# Edits to a minibinder against a Paenibacillus MarR family regulator

Target, a MarR family winged helix-turn-helix transcriptional regulator: MSTDHKPDMPQINRALIEQIRENSARAVLFHQAIADEYGLNATDHKCLMFLSQGEGEGVTAGQLAELTGLTTGAVTSIIDRLEKAGFARREKDPNDRRKVIVRAIPEQVARIGERFRSIQDNTLKLLSRYSEQELQVILDFLQASNQMSMDEIERIHGKD

Starting binder, 82 residues: MRLTREERREYIESLEEILRELDRLIDRLRRELREAEEAYRRSGSPAYARRIAALKAALKAAEDAFHFNAWIWQANLYELRR

Predicted complex (target, then binder):
Amino acid sequence: MSTDHKPDMPQINRALIEQIRENSARAVLFHQAIADEYGLNATDHKCLMFLSQGEGEGVTAGQLAELTGLTTGAVTSIIDRLEKAGFARREKDPNDRRKVIVRAIPEQVARIGERFRSIQDNTLKLLSRYSEQELQVILDFLQASNQMSMDEIERIHGKD
Amino acid sequence: MRLTREERREYIESLEEILRELDRLIDRLRRELREAEEAYRRSGSPAYARRIAALKAALKAAEDAFHFNAWIWQANLYELRR
């Protein structure tokens, strides 16, 4: 039976707000589940990213320090952790035996990448359920929402 | 799923932008955490203890988001080179 009360907010708007909040909460849980598996901190992973760039030439610890803005000592500790975890390996430079080159281990990175390929494929499958026009509307909303969040963060930090 | 090589490069670039934003957030949170920890050592104030707990939670969430996006970046870089 219909109610005598007119809602203050359209039902679709309330549903969207509820799903935005639920999506945010679920993203935190999802990201945490993935991050906990591999035992790297964010700085370690940033170094691994630099090692993964290029065509397999590798970099010296000094080059990695320049790329990251970290000290050579901090970089050496990170390389130790990456080696212990199986993501990187030290090798001698064939052109200068005093140089040690650090390379990412591509088979380890590829093994993990296959899991993330599946996640990406499932996302693309979900997107395929919508028309291009519908996707454009969703994109516009997400972009505006991201900008709104950044603006609020700046206001909060401006009070500090 | 089959992105063209050009589409994949563009996606990698967008992921790099997201990662730079997360890296800046993490650096800010670490600085604020150090400042709160120093202030707590001086005062013992419960307000600083609560702020430390909140900053640690925010930092963990930001680091977890960084790891997720960094692995997506890695997967796409590997696919580009296959």

The site was largely helical, combining nonpolar target residues such as Leu48, Met49, Val109 and Phe116 with polar ones such as His31, His45 and Ser52. The binder engaged it mainly through helix 2. All structures and binding outcomes here were computed, and none was measured. Edited residues belong to the binder, and their contact partners to the target.

## A65T and W71S

In helix 2, Ala65 grazed target His31, while Trp71 packed against Tyr38, His45, Leu48, Phe87, Ile112 and Phe116. The design came out behind the start in the prediction. Thr65 packed on His31 and Ser71 hydrogen-bonded to Tyr38, but serine otherwise reached only Phe116, probably leaving a largely hydrophobic pocket underfilled.

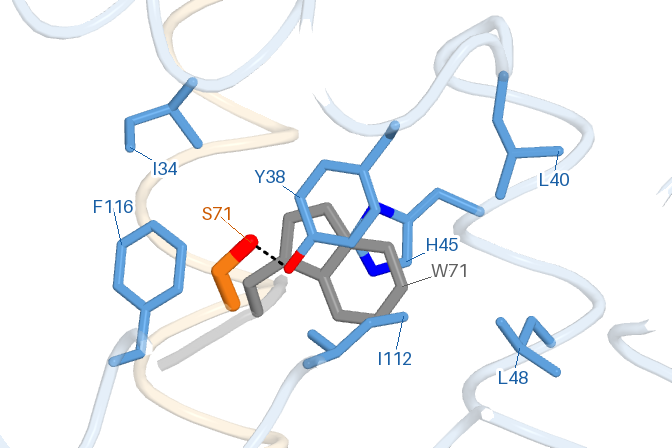
W71S is shown near target Tyr38, His45 and Phe116, with the old side chain gray, the new one orange and target residues blue. Each close-up shows one of several predicted models, with close polar atoms joined by dashes; the discussion ignores those that don't recur across predictions.

## L3F and W73F

Leu3, in the N-terminal loop, brushed target Gln120, and Trp73 in helix 2 lay against Met49, Ser52 and Gln53. Predicted binding was essentially unchanged, so the start remained the running best. Phe3 found no steady partner, while Phe73 kept Met49 and Gln53, suggesting that a smaller aromatic ring sufficed.

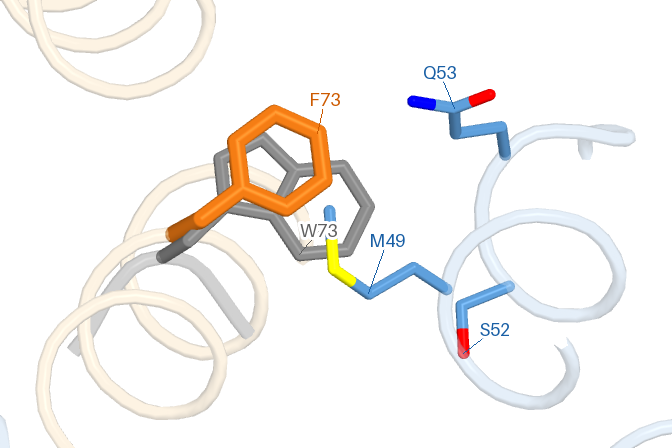
W73F is shown with target Met49, Ser52 and Gln53.

## A70G and Q74L

In helix 2, Ala70 packed on target His45 and Met49, and Gln74 hydrogen-bonded to Ser52 and touched Val109. This design outperformed the start in silico and became the running best, carrying both edits forward.

Leu74 packed against Leu48, Met49 and Val109, the backbones of binder Gly70 and Trp71 hydrogen-bonded to His45, and binder Tyr78 took over the bond to Ser52. Leucine plausibly suited the nonpolar patch, and glycine may have made room for His45, but neither edit was tested alone.

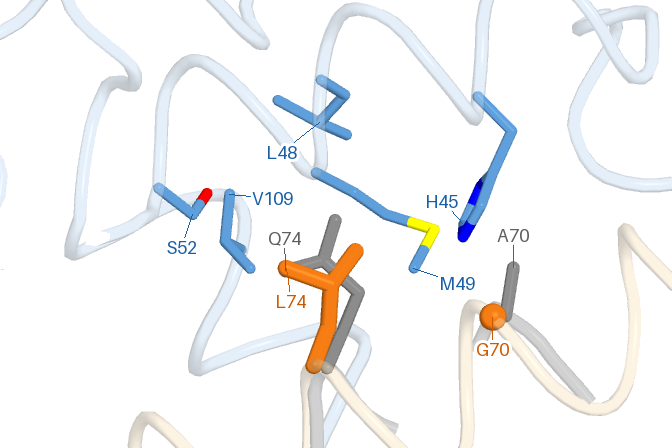
Q74L and A70G are shown with target His45, Leu48, Met49, Ser52 and Val109.

## F66W and L74N

Phe66 in helix 2 rested on target Lys46 and Met49, and Leu74 on Leu48, Met49 and Val109. Together, the edits were expected to hurt binding. Trp66 added contact with His45. Asn74 hydrogen-bonded to His45 and Ser52 but left Leu48 and Met49, and the bonds from binder Gly70, Trp71 and Tyr78 disappeared. The new polar contacts may not have repaid those losses, though Trp66 could share responsibility.

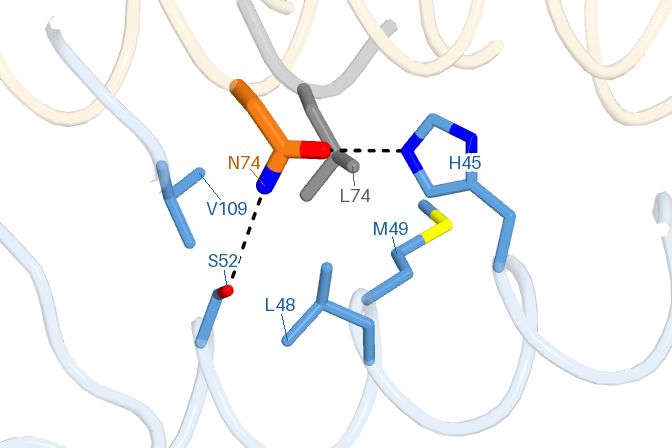
L74N is shown with target His45, Leu48, Met49, Ser52 and Val109.

## D64S

Asp64, in helix 2, packed against target His31 and Gln32. With serine there, the design was predicted to bind worse than the running best. Ser64 kept only His31, so reduced reach or the missing negative charge may have mattered.

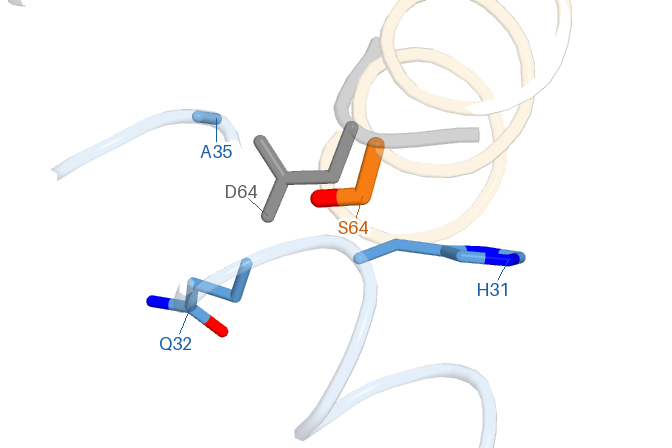
D64S is shown with target His31, Gln32 and Ala35.

## L74W and A75N

Leu74 occupied the target's Leu48, Met49 and Val109 patch, and neighboring Ala75 sat against Gly113. The design fell far behind in the prediction. It could not be placed reliably on the target, so contacts offered no explanation. Crowding by tryptophan was plausible, but an effect of Asn75 could not be excluded.

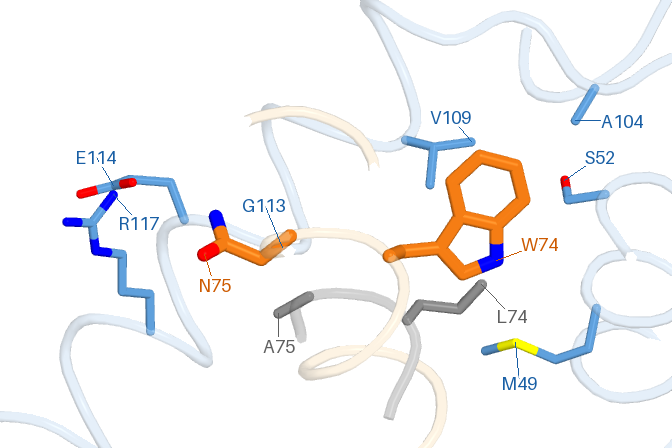
L74W and A75N are shown near target Met49, Ser52, Val109 and Gly113.

## I72Y

Ile72 in helix 2 leaned on target Phe116. Tyrosine left the design level with the running best in silico and was not kept. It packed on the same residue, its larger ring apparently adding little.

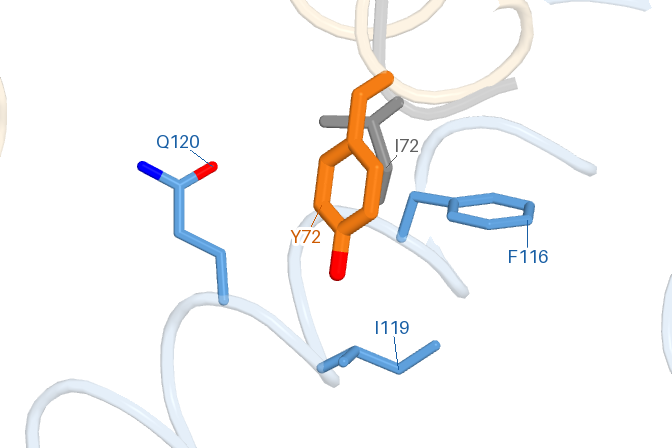
I72Y is shown with target Phe116, Ile119 and Gln120.

## A65T

Ala65, in slight contact with target His31, was now changed alone. The edit was expected neither to help nor to hurt and was set aside, although Thr65 both packed on His31 and hydrogen-bonded to it. This pointed to W71S as the likely liability in the first design, albeit on a different background.

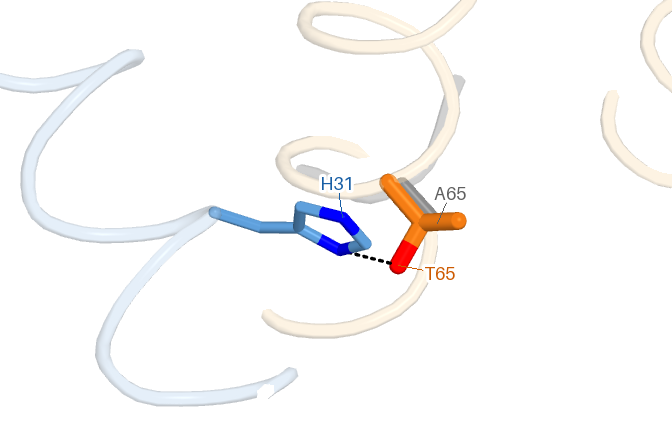
A65T is shown with target His31.

## A75H

Ala75 in helix 2 faced target Gly113. Histidine made no appreciable difference to the prediction, and alanine stayed. His75 hydrogen-bonded to the Gly113 backbone and reached Arg117. Meanwhile, binder Glu79 left Arg117 and approached the like-charged Glu114, perhaps offsetting any gain.

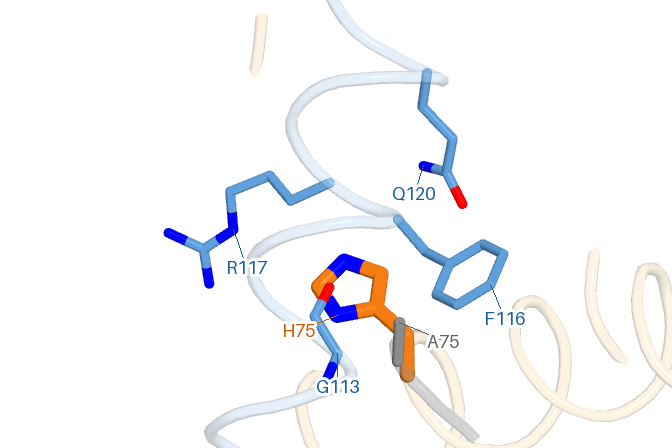
A75H is shown with target Gly113, Phe116, Arg117 and Gln120.

## D64R and L77V

Asp64 touched target His31 and Gln32, and Leu77, farther along helix 2, packed on Ser52. The pair underperformed the running best in silico. Arg64 hydrogen-bonded to Gln32 but lost His31, and the shorter Val77 scarcely reached Ser52. Either edit could have contributed, although both replacements of Asp64 had removed its negative charge.

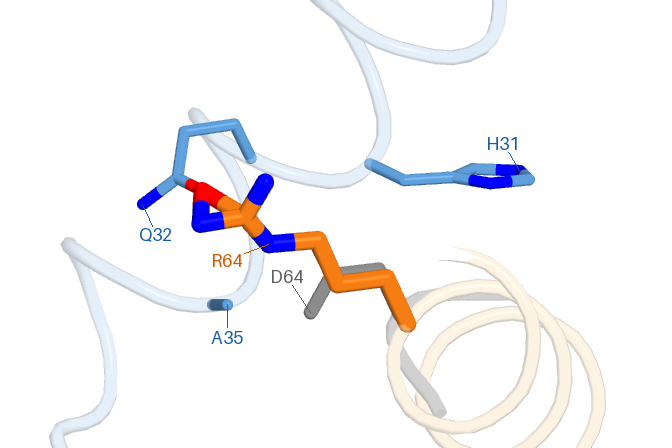
D64R is shown with target His31, Gln32 and Ala35.

## Y78A and R81E

Near the end of helix 2, Tyr78 hydrogen-bonded to target Ser52 and packed on it, Pro106 and Val109. Arg81 bonded to the backbone of Ser52 and Gly54. Predicted binding was much worse after these edits. Ala78 retained only Val109, and Glu81, unable to donate side-chain hydrogen bonds to backbone carbonyls, had no steady contact. Together they probably unfastened this end of the helix.

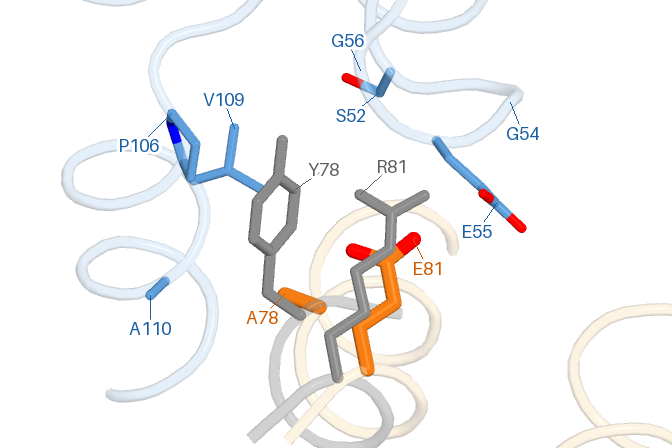
Y78A and R81E are shown near target Ser52, Gly54, Pro106 and Val109.

## H67I

His67 in helix 2 packed on target Ala35, Leu40 and His45, without the hydrogen bonds it had made in the starting design. Isoleucine came out ahead in the prediction and joined Gly70 and Leu74 in the new running best.

Ile67 packed against Ala35, Asn41, Ala42 and His45. Binder Lys60 regained a salt bridge with Asp36, and binder Asp64 and Phe66 regained Ala35 and Ala42, respectively, although Gly70 lost its bond to His45. A branched hydrocarbon probably fitted between the target alanines better than a polar ring lacking bonding partners.

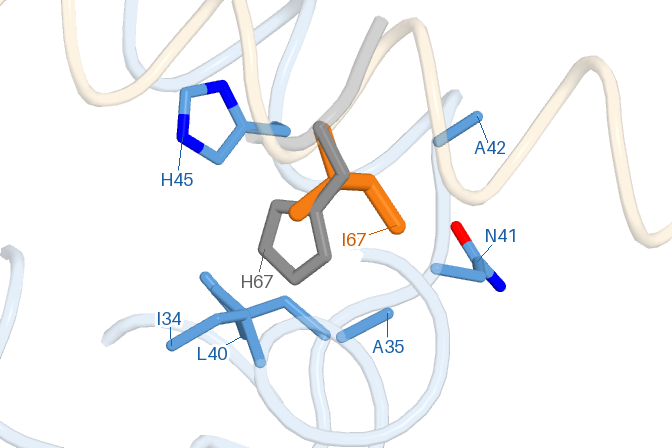
H67I is shown near target Ala35, Asn41, Ala42 and His45.

## R30E

Arg30, in helix 1, hydrogen-bonded to target Thr43. Reversing its charge left the prediction about where it was, and the edit was dropped. Glu30 made no steady contact, suggesting that the original bond contributed little.

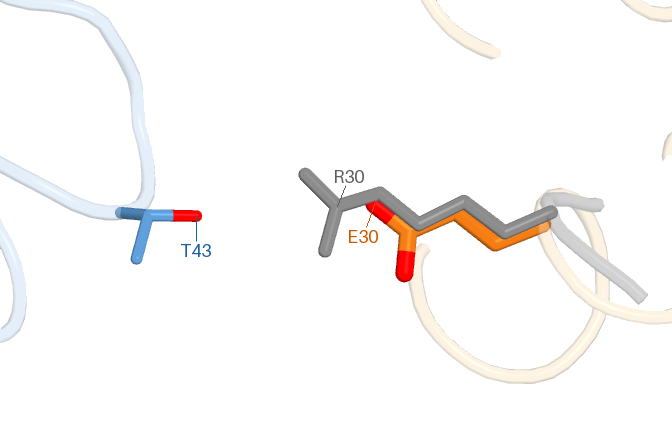
R30E is shown with target Thr43.

## M1R

Met1, in the N-terminal loop, skimmed target Asp121 and Leu124. The arginine design tied with the running best in silico and did not replace it. Arg1 formed no lasting contact, even with acidic Asp121, perhaps because the terminus was mobile.

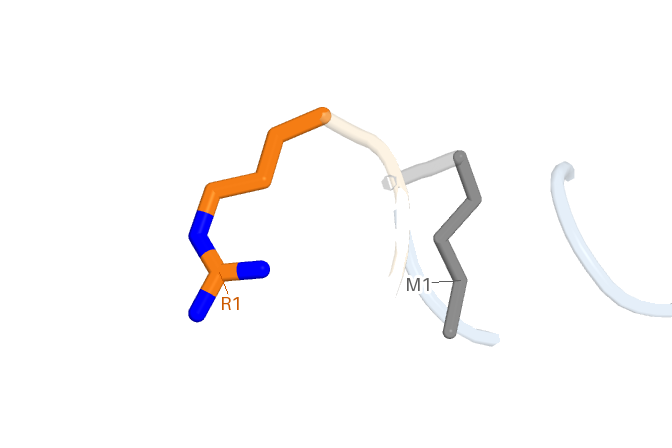
M1R is shown with the old binder laid onto the new pose and no target residue close enough to draw.

## L74F and Y78E

Leu74 packed on target His45, Leu48, Met49 and Val109, while Tyr78 bonded to Ser52 and covered Pro106 and Val109. This combination was predicted to bind worse. Phe74 kept leucine's partners and added Ser52, whereas Glu78 only grazed Ala110. Losing tyrosine seemed the likelier cause, though phenylalanine was never tested separately.

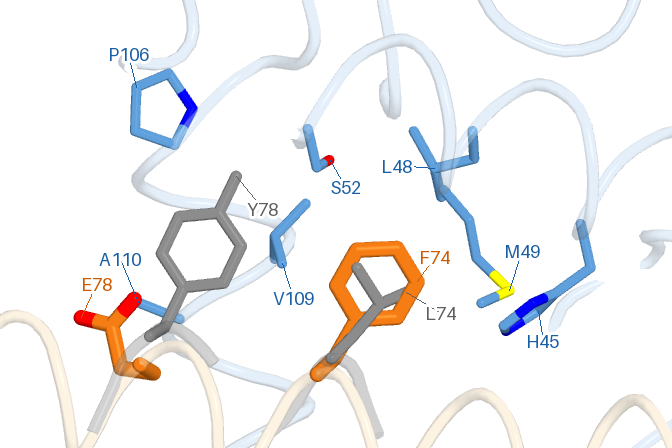
L74F and Y78E are shown near target Leu48, Met49, Ser52, Pro106 and Val109.

## M1R and G70P

Met1 lightly touched target Asp121 and Leu124, as Gly70 did His45 and Met49. The design underperformed by a wide margin in silico, and no dependable binding pose emerged. Because M1R alone had been neutral, proline was the probable cause: it lacks a backbone NH and would tend to distort helix 2 in the middle of the interface.

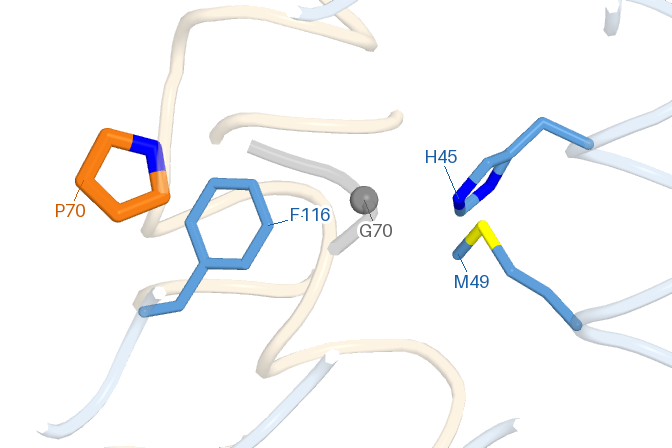
G70P is shown with the variant laid onto the earlier design's pose, near target His45, Met49 and Phe116.

## K60S and F66K

In helix 2, Lys60 formed a salt bridge with target Asp36, and Phe66 packed on Ala42, Lys46 and Met49. The edits were expected to hurt binding greatly. Neither new residue held a contact, and binder Asp23 lost its salt bridge with Lys46. Lys66 may have both forfeited aromatic packing and repelled target Lys46, but its effect could not be separated from that of K60S.

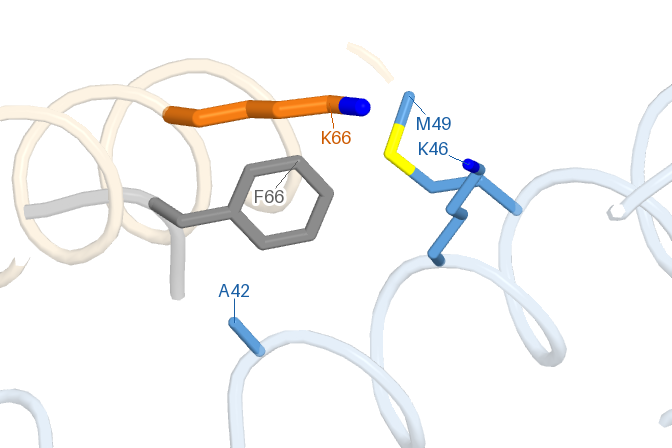
F66K is shown with target Ala42, Lys46 and Met49.

## The final design

The overall best carried H67I, A70G and Q74L. It came out far ahead of the start in the prediction, with a confidently modelled interface.

Final binder: MRLTREERREYIESLEEILRELDRLIDRLRRELREAEEAYRRSGSPAYARRIAALKAALKAAEDAFIFNGWIWLANLYELRR

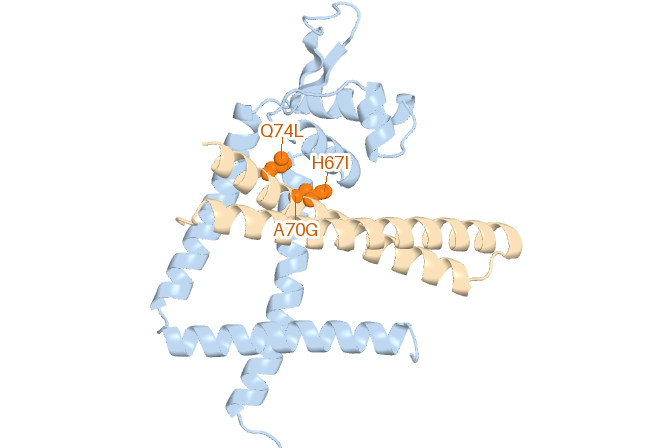
The whole final complex is shown with the target pale blue, the binder pale orange and side chains differing from the start as orange spheres.

## What the target wants from a binder

The predictions favored an unbroken helix with a hydrophobic central face. On the binder, this meant a large aromatic at 71 for the pocket lined by target Tyr38, Leu48 and Phe116, and isoleucine at 67 between target Ala35 and Ala42. Leucine at 74, against target Leu48, Met49 and Val109, was favored together with glycine at 70. Binder Phe66 and Phe68 extended the packing, although Phe68 was never varied.

Around this core, the predictions favored keeping binder Asp64 beside target His31 and Gln32, binder Lys60 opposite target Asp36, and binder Tyr78 and Arg81 bonded around target Ser52. Binder positions 1, 3, 30, 65, 72, 73 and 75 tolerated at least one replacement, and extra hydrogen bonds at 65 or 75 brought no predicted gain.

The predictions argued against proline at 70, a small residue at 71 and serine at 64. On the weaker evidence of paired edits, they also disfavored lysine at 66, asparagine or tryptophan at 74, and loss of the tyrosine at 78.